Interviewer: The surface this nanobody covers is mostly one helical stretch of the target, where small hydrophobic side chains lie among charged and polar ones. The target is a DUF1330 domain-containing protein from an Alphaproteobacteria bacterium.

Target sequence: MAAFLIVHRRNITDSETLKEYAKGVESTIKAFGGEVVVRSDNFDVLEGHWTPGKKHVDSRPERITVVKFPDMPALKSWYDSDQYAEFKVIRQSSSDSDVVAVQGDDLR

Starting nanobody: QVQLQESGGGLVQAGGSLRLSCAASGSDFPIDLAGWYRQAPGKQREFVAISYRDVTNYAGSVKGRFTISRDNAKNTVYLQMNSLEPEDTAVYYCNVLIDGERYWGQGTQVTVSA

Modelled complex:
């Protein structure tokens, strides 16, 4: 049963570092069977209280990323892996992120 | 030519403390990203602590006991190791990124006796 990493990234402060992060981090994701399925700043808030342009934990994210992993153990192993360890601090230093791991379901 | 000088290892009893140092010389550029890694006999090298700008990341097994820090004026990275356990016994390696290039220290032995 697939698991999903969902990242809401706010206050992006270093676009050049983020480009290098994106290239490097994908190989670490693939090493654990993962695949980036969404990385986008092009989304609409249909309902809710996210405030565009505010720098606050409830602000609209500047980017949403979704990564699909084959299962939750693979996702958690990647997140805690030596391979991801440096990219983790790079992401944390260049933006404010909410990062969650979501257990997927087999629907039918 | 960038050179890393590691020091501070040795033998210590469980519950003790050690402070590892890694000084970089031979570059006009500061340390950008720094880390400590360790390798126990028969095991793969694993990360211990990583520092980038004002953010740090620690392996779960050392969190709360080890602290990575740096002195940019001396181009030096430190690892303060407290509450040492026999399982911390390993060769510890400093790793730094300077001006886009990665450098490894030669390693320093840390041995924690019961």
């Amino acid at each position: 049963m697939a698991a999903f990493l969902i990242v809401h990234r706010r206050n992006i402060t270093d676009s050049e570092t983020l480009k290098e992060y994106a290239k490097g981090v994908e190989s670490t994701i693939k090493a654990f069977g993962g695949e980036v399925v969404v990385r986008s700043d092009n989304f609409d808030v249909l309902e809710g209280h996210w405030t565009p342009g505010k720098k606050h934990v409830d602000s609209r994210p500047e980017r949403i990323t979704v990564v699909k992993f084959p299962d939750m153990p693979a996702l958690k192993s990647w997140y805690d892996s030596d391979q991801y360890a440096e990219f983790k601090v790079i992401r944390q230093s260049s933006s404010d992120s909410d990062v969650v791991a979501v257990q997927g379901d087999d629907l039918r | 030519q960038v050179q890393l000088q590691e020091s501070g290892g040795g033998l210590v009893q469980a519950g003790g403390s050690l402070r590892l140092s890694c000084a970089a010389s031979g570059s006009d550029f500061p340390i950008d990203l720094a880390g400590w890694y360790r390798q126990a006999p028969g095991k793969q090298r694993e990360f211990v602590a990583i520092s980038y700008r004002d953010v740090t990341n620690y392996a779960g097994s050392v969190k709360g006991r080890f602290t990575i820090s740096r002195d940019n004026a001396k181009n030096t990275v430190y690892l303060q190791m407290n509450s040492l356990e026999p399982e911390d016994t390993a060769v510890y390696y400093c790793n730094v990124l300077i001006d886009g290039e990665r450098y490894w220290g030669q390693g320093t032995q840390v041995t924690v006796s019961a």

How do they meet?

Designer: All structures and outcomes here are computational estimates, not measurements. Numbering sequentially along each chain, the binder's Leu33, Ile50, Tyr52, Val55 and Asn57 cover the target's Ala85 to Ser93. Binder Tyr37 and Arg102 engage target Glu86, and binder Phe47 meets target Asp82. This design begins as the current lead.

Interviewer: What happens with Asn57→Asp + Asn95→Lys, in the binder's CDR2 and CDR3?

Designer: The variant is predicted to be very damaging. Asn57 normally hydrogen-bonds to the backbone of target Ala85, while Asn95 only grazes Glu86. Aspartate cannot donate that bond, and lysine adds length and charge. No reliable binding pose emerges, so neither change can be singled out.

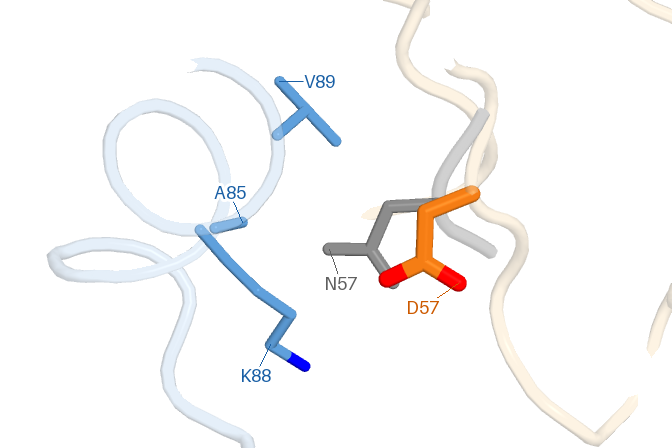
Asn57→Asp beside target Ala85, Lys88 and Val89, with the old side chain gray, the new one orange and target residues blue. Each close-up shows one of several predicted models, with close polar atoms joined by dashes; only those that persist from model to model count as bonds in the text.

Interviewer: And Ile50→Leu + Asn57→Asp, both in CDR2?

Designer: It comes out far behind in the prediction. Ile50 fits against target Ala85, Glu86 and Val89. Leucine is similarly hydrophobic but branches differently, which may disturb that fit, though Asp57 could also be responsible. The variant's placement is uncertain.

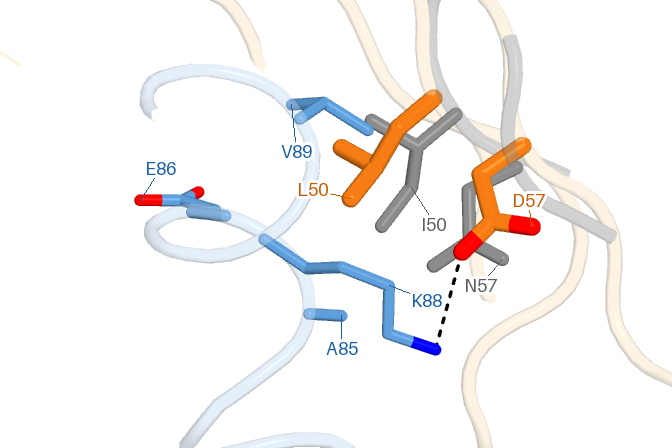
Ile50→Leu + Asn57→Asp near target Ala85, Glu86, Lys88 and Val89.

Interviewer: What about Leu33→Met in CDR1 + Asp54→Thr in CDR2?

Designer: These are predicted to be tolerated, with no clear gain, so the current lead stays. Methionine, flexible and hydrophobic, rests against target Glu86 and Ile90 as leucine does. Asp54 only brushes Ser93, and threonine makes no lasting contact, so little seems at stake there.

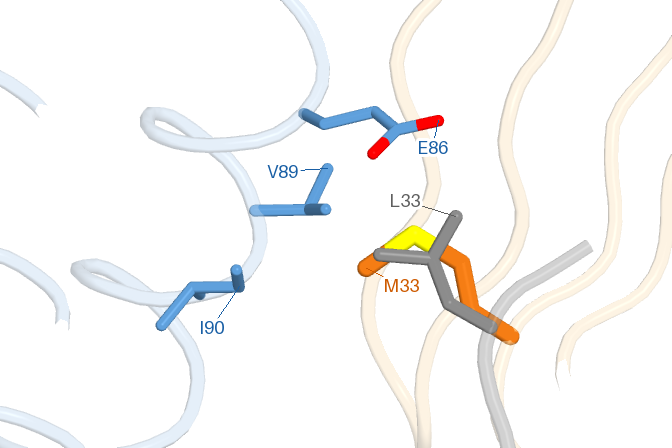
Leu33→Met with target Glu86, Val89 and Ile90.

Interviewer: How does Leu33→Arg + Ile50→Lys fare?

Designer: It is expected to reduce affinity sharply. Both original side chains touch target Glu86, so positive charges might seem attractive. But they also cover Ile90 and Val89, and burying charge against those hydrophobic residues is probably costly. The complex cannot be modelled dependably.

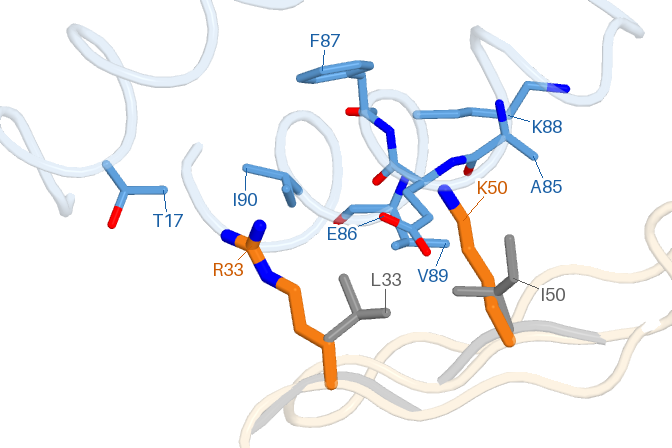
Ile50→Lys + Leu33→Arg, overlaid on the earlier pose, near target Ala85, Glu86, Val89 and Ile90.

Interviewer: And Leu33→Tyr + Val55→Ile?

Designer: That is predicted to be very harmful. Leu33 sits against the target helix, and Val55, in CDR2, touches Val89, Gln92 and Ser93. Both replacements are larger, so crowding is plausible, but there is no trustworthy arrangement to show where.

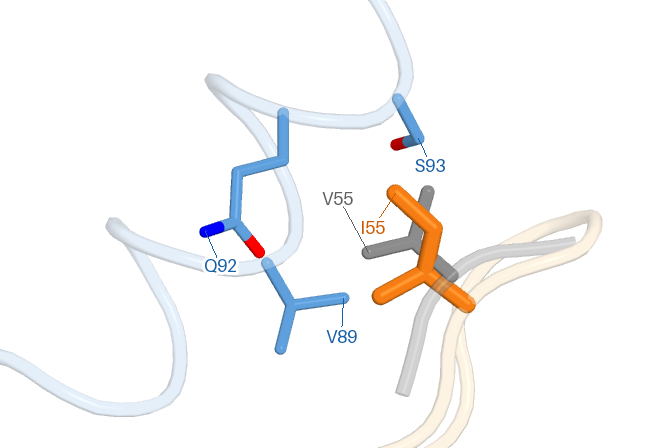
Val55→Ile with target Val89, Gln92 and Ser93.

Interviewer: What does Tyr52→Gln + Asn57→Leu do in CDR2?

Designer: The pair is predicted to impair binding severely. It removes the ring lying across target Val89, Ile90 and Ser93, along with the hydrogen bond to Ala85. The binder finds no convincing position, and either loss could be the cause.

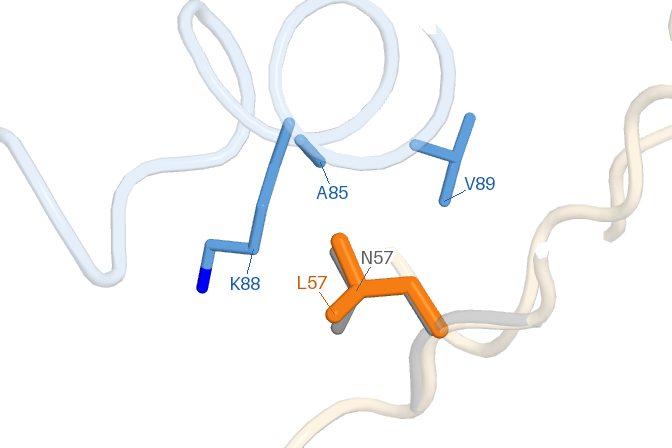
Asn57→Leu, overlaid on the earlier pose, beside target Ala85, Lys88 and Val89.

Interviewer: How about Ile50→His + Asn57→Gln?

Designer: This variant falls far behind in the prediction, with its docking unresolved. A polar ring may suit target Ala85 and Val89 poorly compared with isoleucine. Glutamine retains the amide of Asn57, but its extra length could misplace the backbone hydrogen bond.

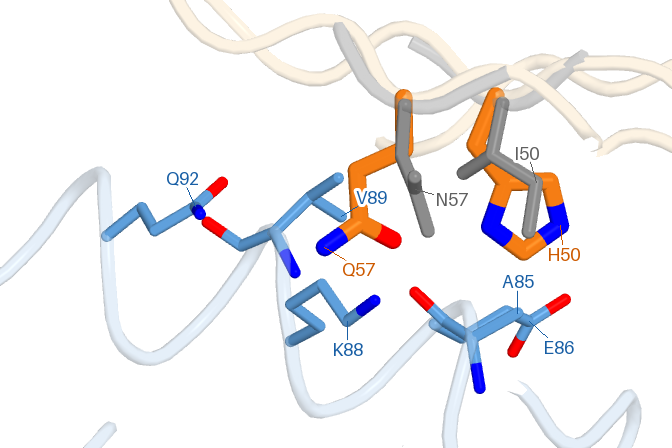
Ile50→His + Asn57→Gln, overlaid on the earlier pose, near target Ala85, Glu86, Lys88 and Val89.

Interviewer: And Leu33→Phe + Arg102→Gly, in CDR1 and CDR3?

Designer: A large drop in affinity is expected. Glycine cannot replace the salt bridge from Arg102 to target Glu86, while phenylalanine puts a rigid ring where leucine meets Glu86 and Ile90. Without a credible pose, their effects cannot be separated.

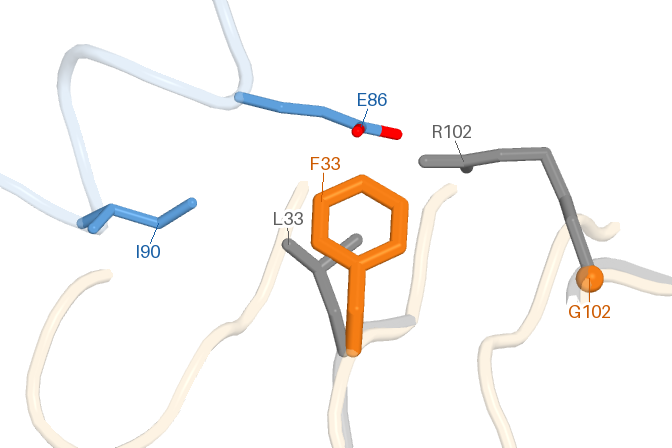
Leu33→Phe + Arg102→Gly, overlaid on the earlier pose, with target Glu86 and Ile90.

Interviewer: What comes of Val55→Tyr + Arg102→His?

Designer: They are predicted to be strongly damaging, and the binding geometry is unclear. Histidine is shorter than arginine and mostly neutral, making it a doubtful partner for target Glu86. Tyrosine may also be too large for valine's place beside Val89, Gln92 and Ser93.

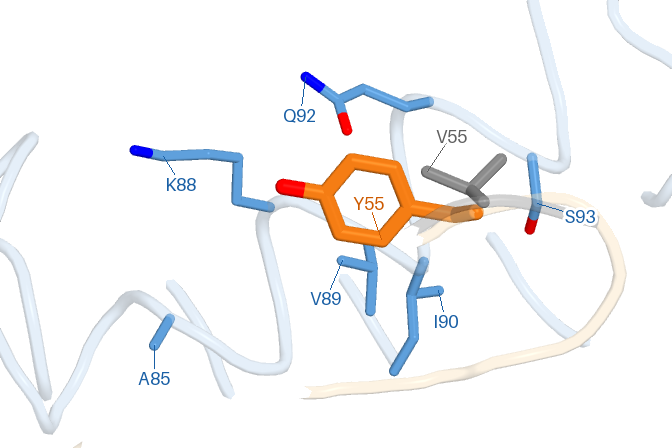
Val55→Tyr, overlaid on the earlier pose, near target Val89, Gln92 and Ser93.

Interviewer: And Tyr52→Phe + Asn57→Asp?

Designer: It comes out plainly behind in the prediction. Phenylalanine keeps tyrosine's contacts with target Val89, Ile90 and Ser93. Asp57 gains a salt bridge to Lys88 but gives up the Ala85 bond and Val89 contact, and binder Ile50 also loses Ala85. The new charge pair apparently does not repay those losses.

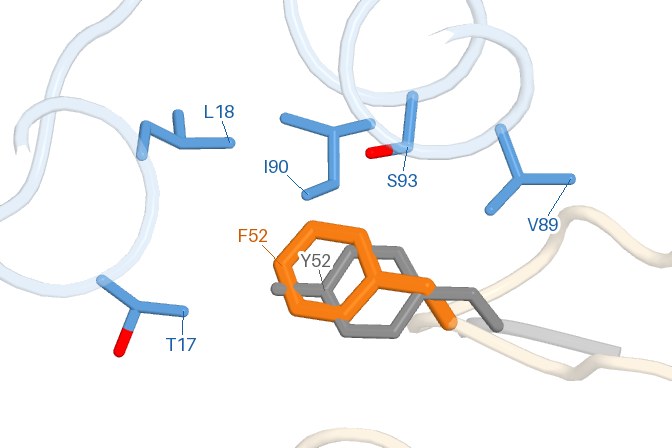
Tyr52→Phe with target Leu18, Val89, Ile90 and Ser93.

Interviewer: What about Tyr52→Arg + Asn95→Ser?

Designer: This is predicted to improve binding greatly, and it becomes the current lead. Where tyrosine lies over the helix, arginine reaches target Leu18 and hydrogen-bonds to both the side chain and backbone of Ser93. Binder Arg53 also gains a bond to that backbone, and Tyr37 settles against Glu86. Ser95 makes no persistent contact, so the bonds around Ser93 are the likelier explanation, although the changes come together.

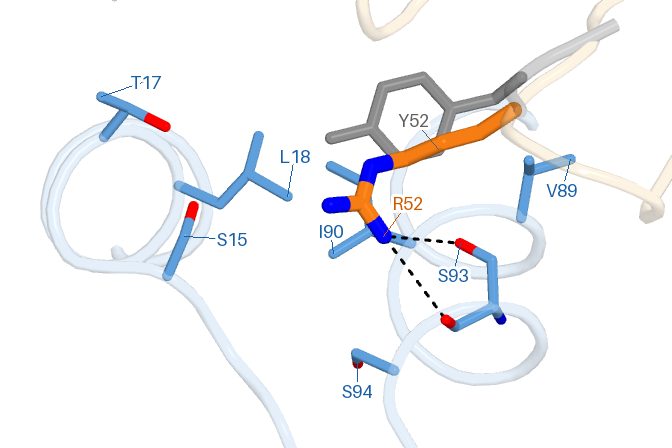
Tyr52→Arg with target Leu18, Val89, Ile90, Ser93 and Ser94.

Interviewer: How does Thr56→Met + Asn57→Leu compare with that?

Designer: It is predicted to be clearly advantageous, and both changes join the current lead. Leu57 trades the backbone bond for contact with target Ala85, Lys88 and Val89, plausibly a good hydrophobic match. Thr56 only skims Val89, and Met56 has no regular partner. Binder Leu33 gains Val89, while Phe47 loses its bond to Asp82 and Tyr37 its close fit against Glu86. Leu57 also appears in the unfavorable Gln52 variant, so its surroundings seem to matter.

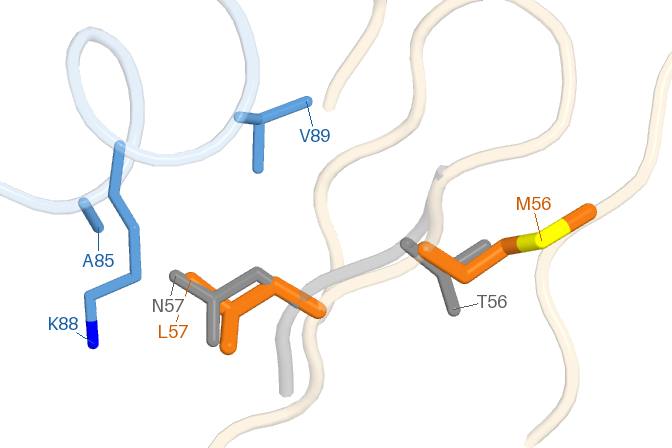
Asn57→Leu + Thr56→Met beside target Ala85, Lys88 and Val89.

Interviewer: And Leu33→Gln + Gly100→Asp, in CDR1 and CDR3?

Designer: The combination is predicted to be very harmful, leaving no well-defined complex. Leu33 now covers target Glu86, Val89 and Ile90, a patch that may disfavor a polar amide. Gly100 hardly reaches Thr17, but replacing glycine could restrict the loop's shape.

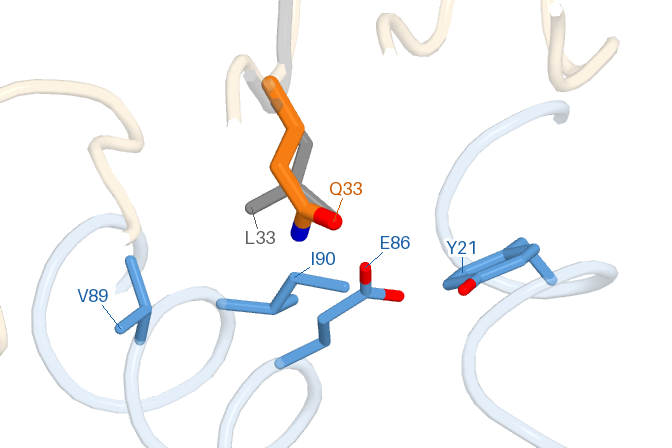
Leu33→Gln, overlaid on the earlier pose, with target Tyr21, Glu86, Val89 and Ile90.

Interviewer: What happens with Arg52→Lys + Arg53→Ser in CDR2?

Designer: Affinity is expected to fall steeply. Lysine keeps the charge and the contacts with target Ile90 and Ser93, but not the hydrogen bonds. Ser53 loses arginine's bonds to Thr13 and the Ser93 backbone. Binder Leu97 and Arg102 also lose hold of target Tyr21. This suggests that arginine's reach and hydrogen-bond donors matter beyond charge alone.

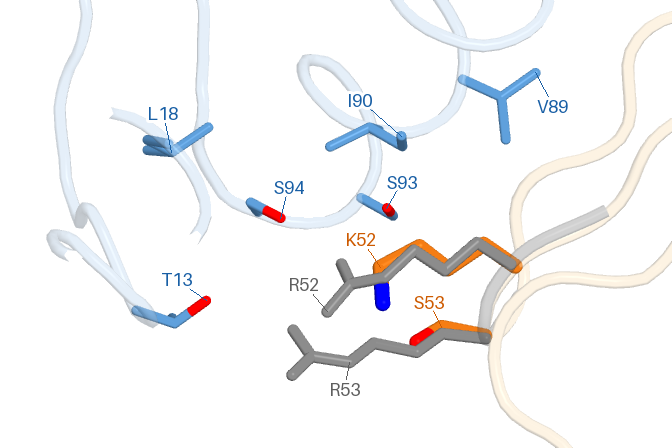
Arg52→Lys + Arg53→Ser near target Thr13, Ile90 and Ser93.

Interviewer: How about Val55→Ala + Leu57→Trp?

Designer: That variant lands far behind in the prediction. Alanine still touches target Val89, Gln92 and Ser93, though with less surface to offer. Tryptophan retains only Lys88, losing Ala85 and Val89, so its broad ring probably fits this spot poorly.

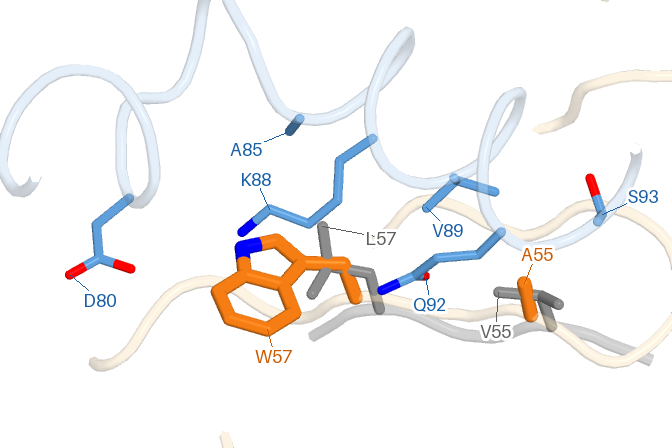
Leu57→Trp + Val55→Ala near target Ala85, Lys88, Val89, Gln92 and Ser93.

Interviewer: And Arg52→Tyr + Leu57→Asn?

Designer: Restoring these starting residues is predicted to impair binding heavily. Asn57 recovers its bond to target Ala85, but Tyr52 makes no hydrogen bonds to Ser93. Binder Arg53 loses its Ser93 backbone bond, Leu33 loses Val89, and Leu97 loses Tyr21. Ser95 and Met56 remain, so they seem unable to sustain the gains by themselves.

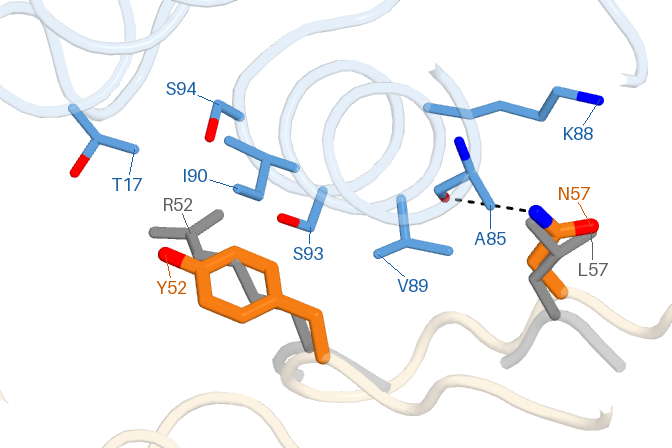
Arg52→Tyr + Leu57→Asn near target Ala85, Val89, Ile90 and Ser93.

Interviewer: Which design is best overall?

Designer: The one carrying Tyr52→Arg + Thr56→Met + Asn57→Leu + Asn95→Ser. It is predicted to bind far better than the start, with a confidently modelled interface.

Final nanobody: QVQLQESGGGLVQAGGSLRLSCAASGSDFPIDLAGWYRQAPGKQREFVAISRRDVMLYAGSVKGRFTISRDNAKNTVYLQMNSLEPEDTAVYYCSVLIDGERYWGQGTQVTVSA

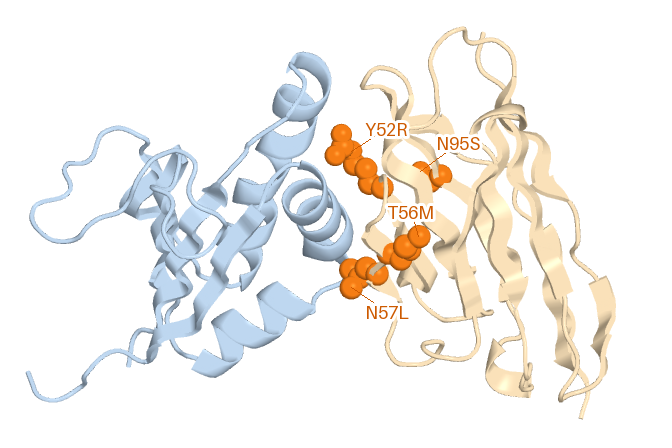
The whole final complex, with the target pale blue, the binder pale orange and side chains differing from the start as orange spheres.

Interviewer: So what does this target want from a binder?

Designer: The predictions favor medium-sized hydrophobic side chains over target Ala85, Val89 and Ile90: binder Leu33, Ile50, Val55 and Leu57, with methionine tolerated at 33 in the starting design. Binder Phe47 and Leu97 extend the cover to target Asp82 and Tyr21.

Around that patch, they favor hydrogen-bond donors with reach. Binder Arg52 and Arg53 hold target Ser93, with Arg53 also bonding to Thr13. Binder Tyr37 and Arg102 engage Glu86, and Arg102 also bonds to Tyr21.

They disfavor variants with charged, polar or aromatic replacements at binder positions 33 and 50, large rings at 55 or 57, aspartate at 57, or loss of those arginines. Because every variant pairs changes, these individual preferences remain inferences.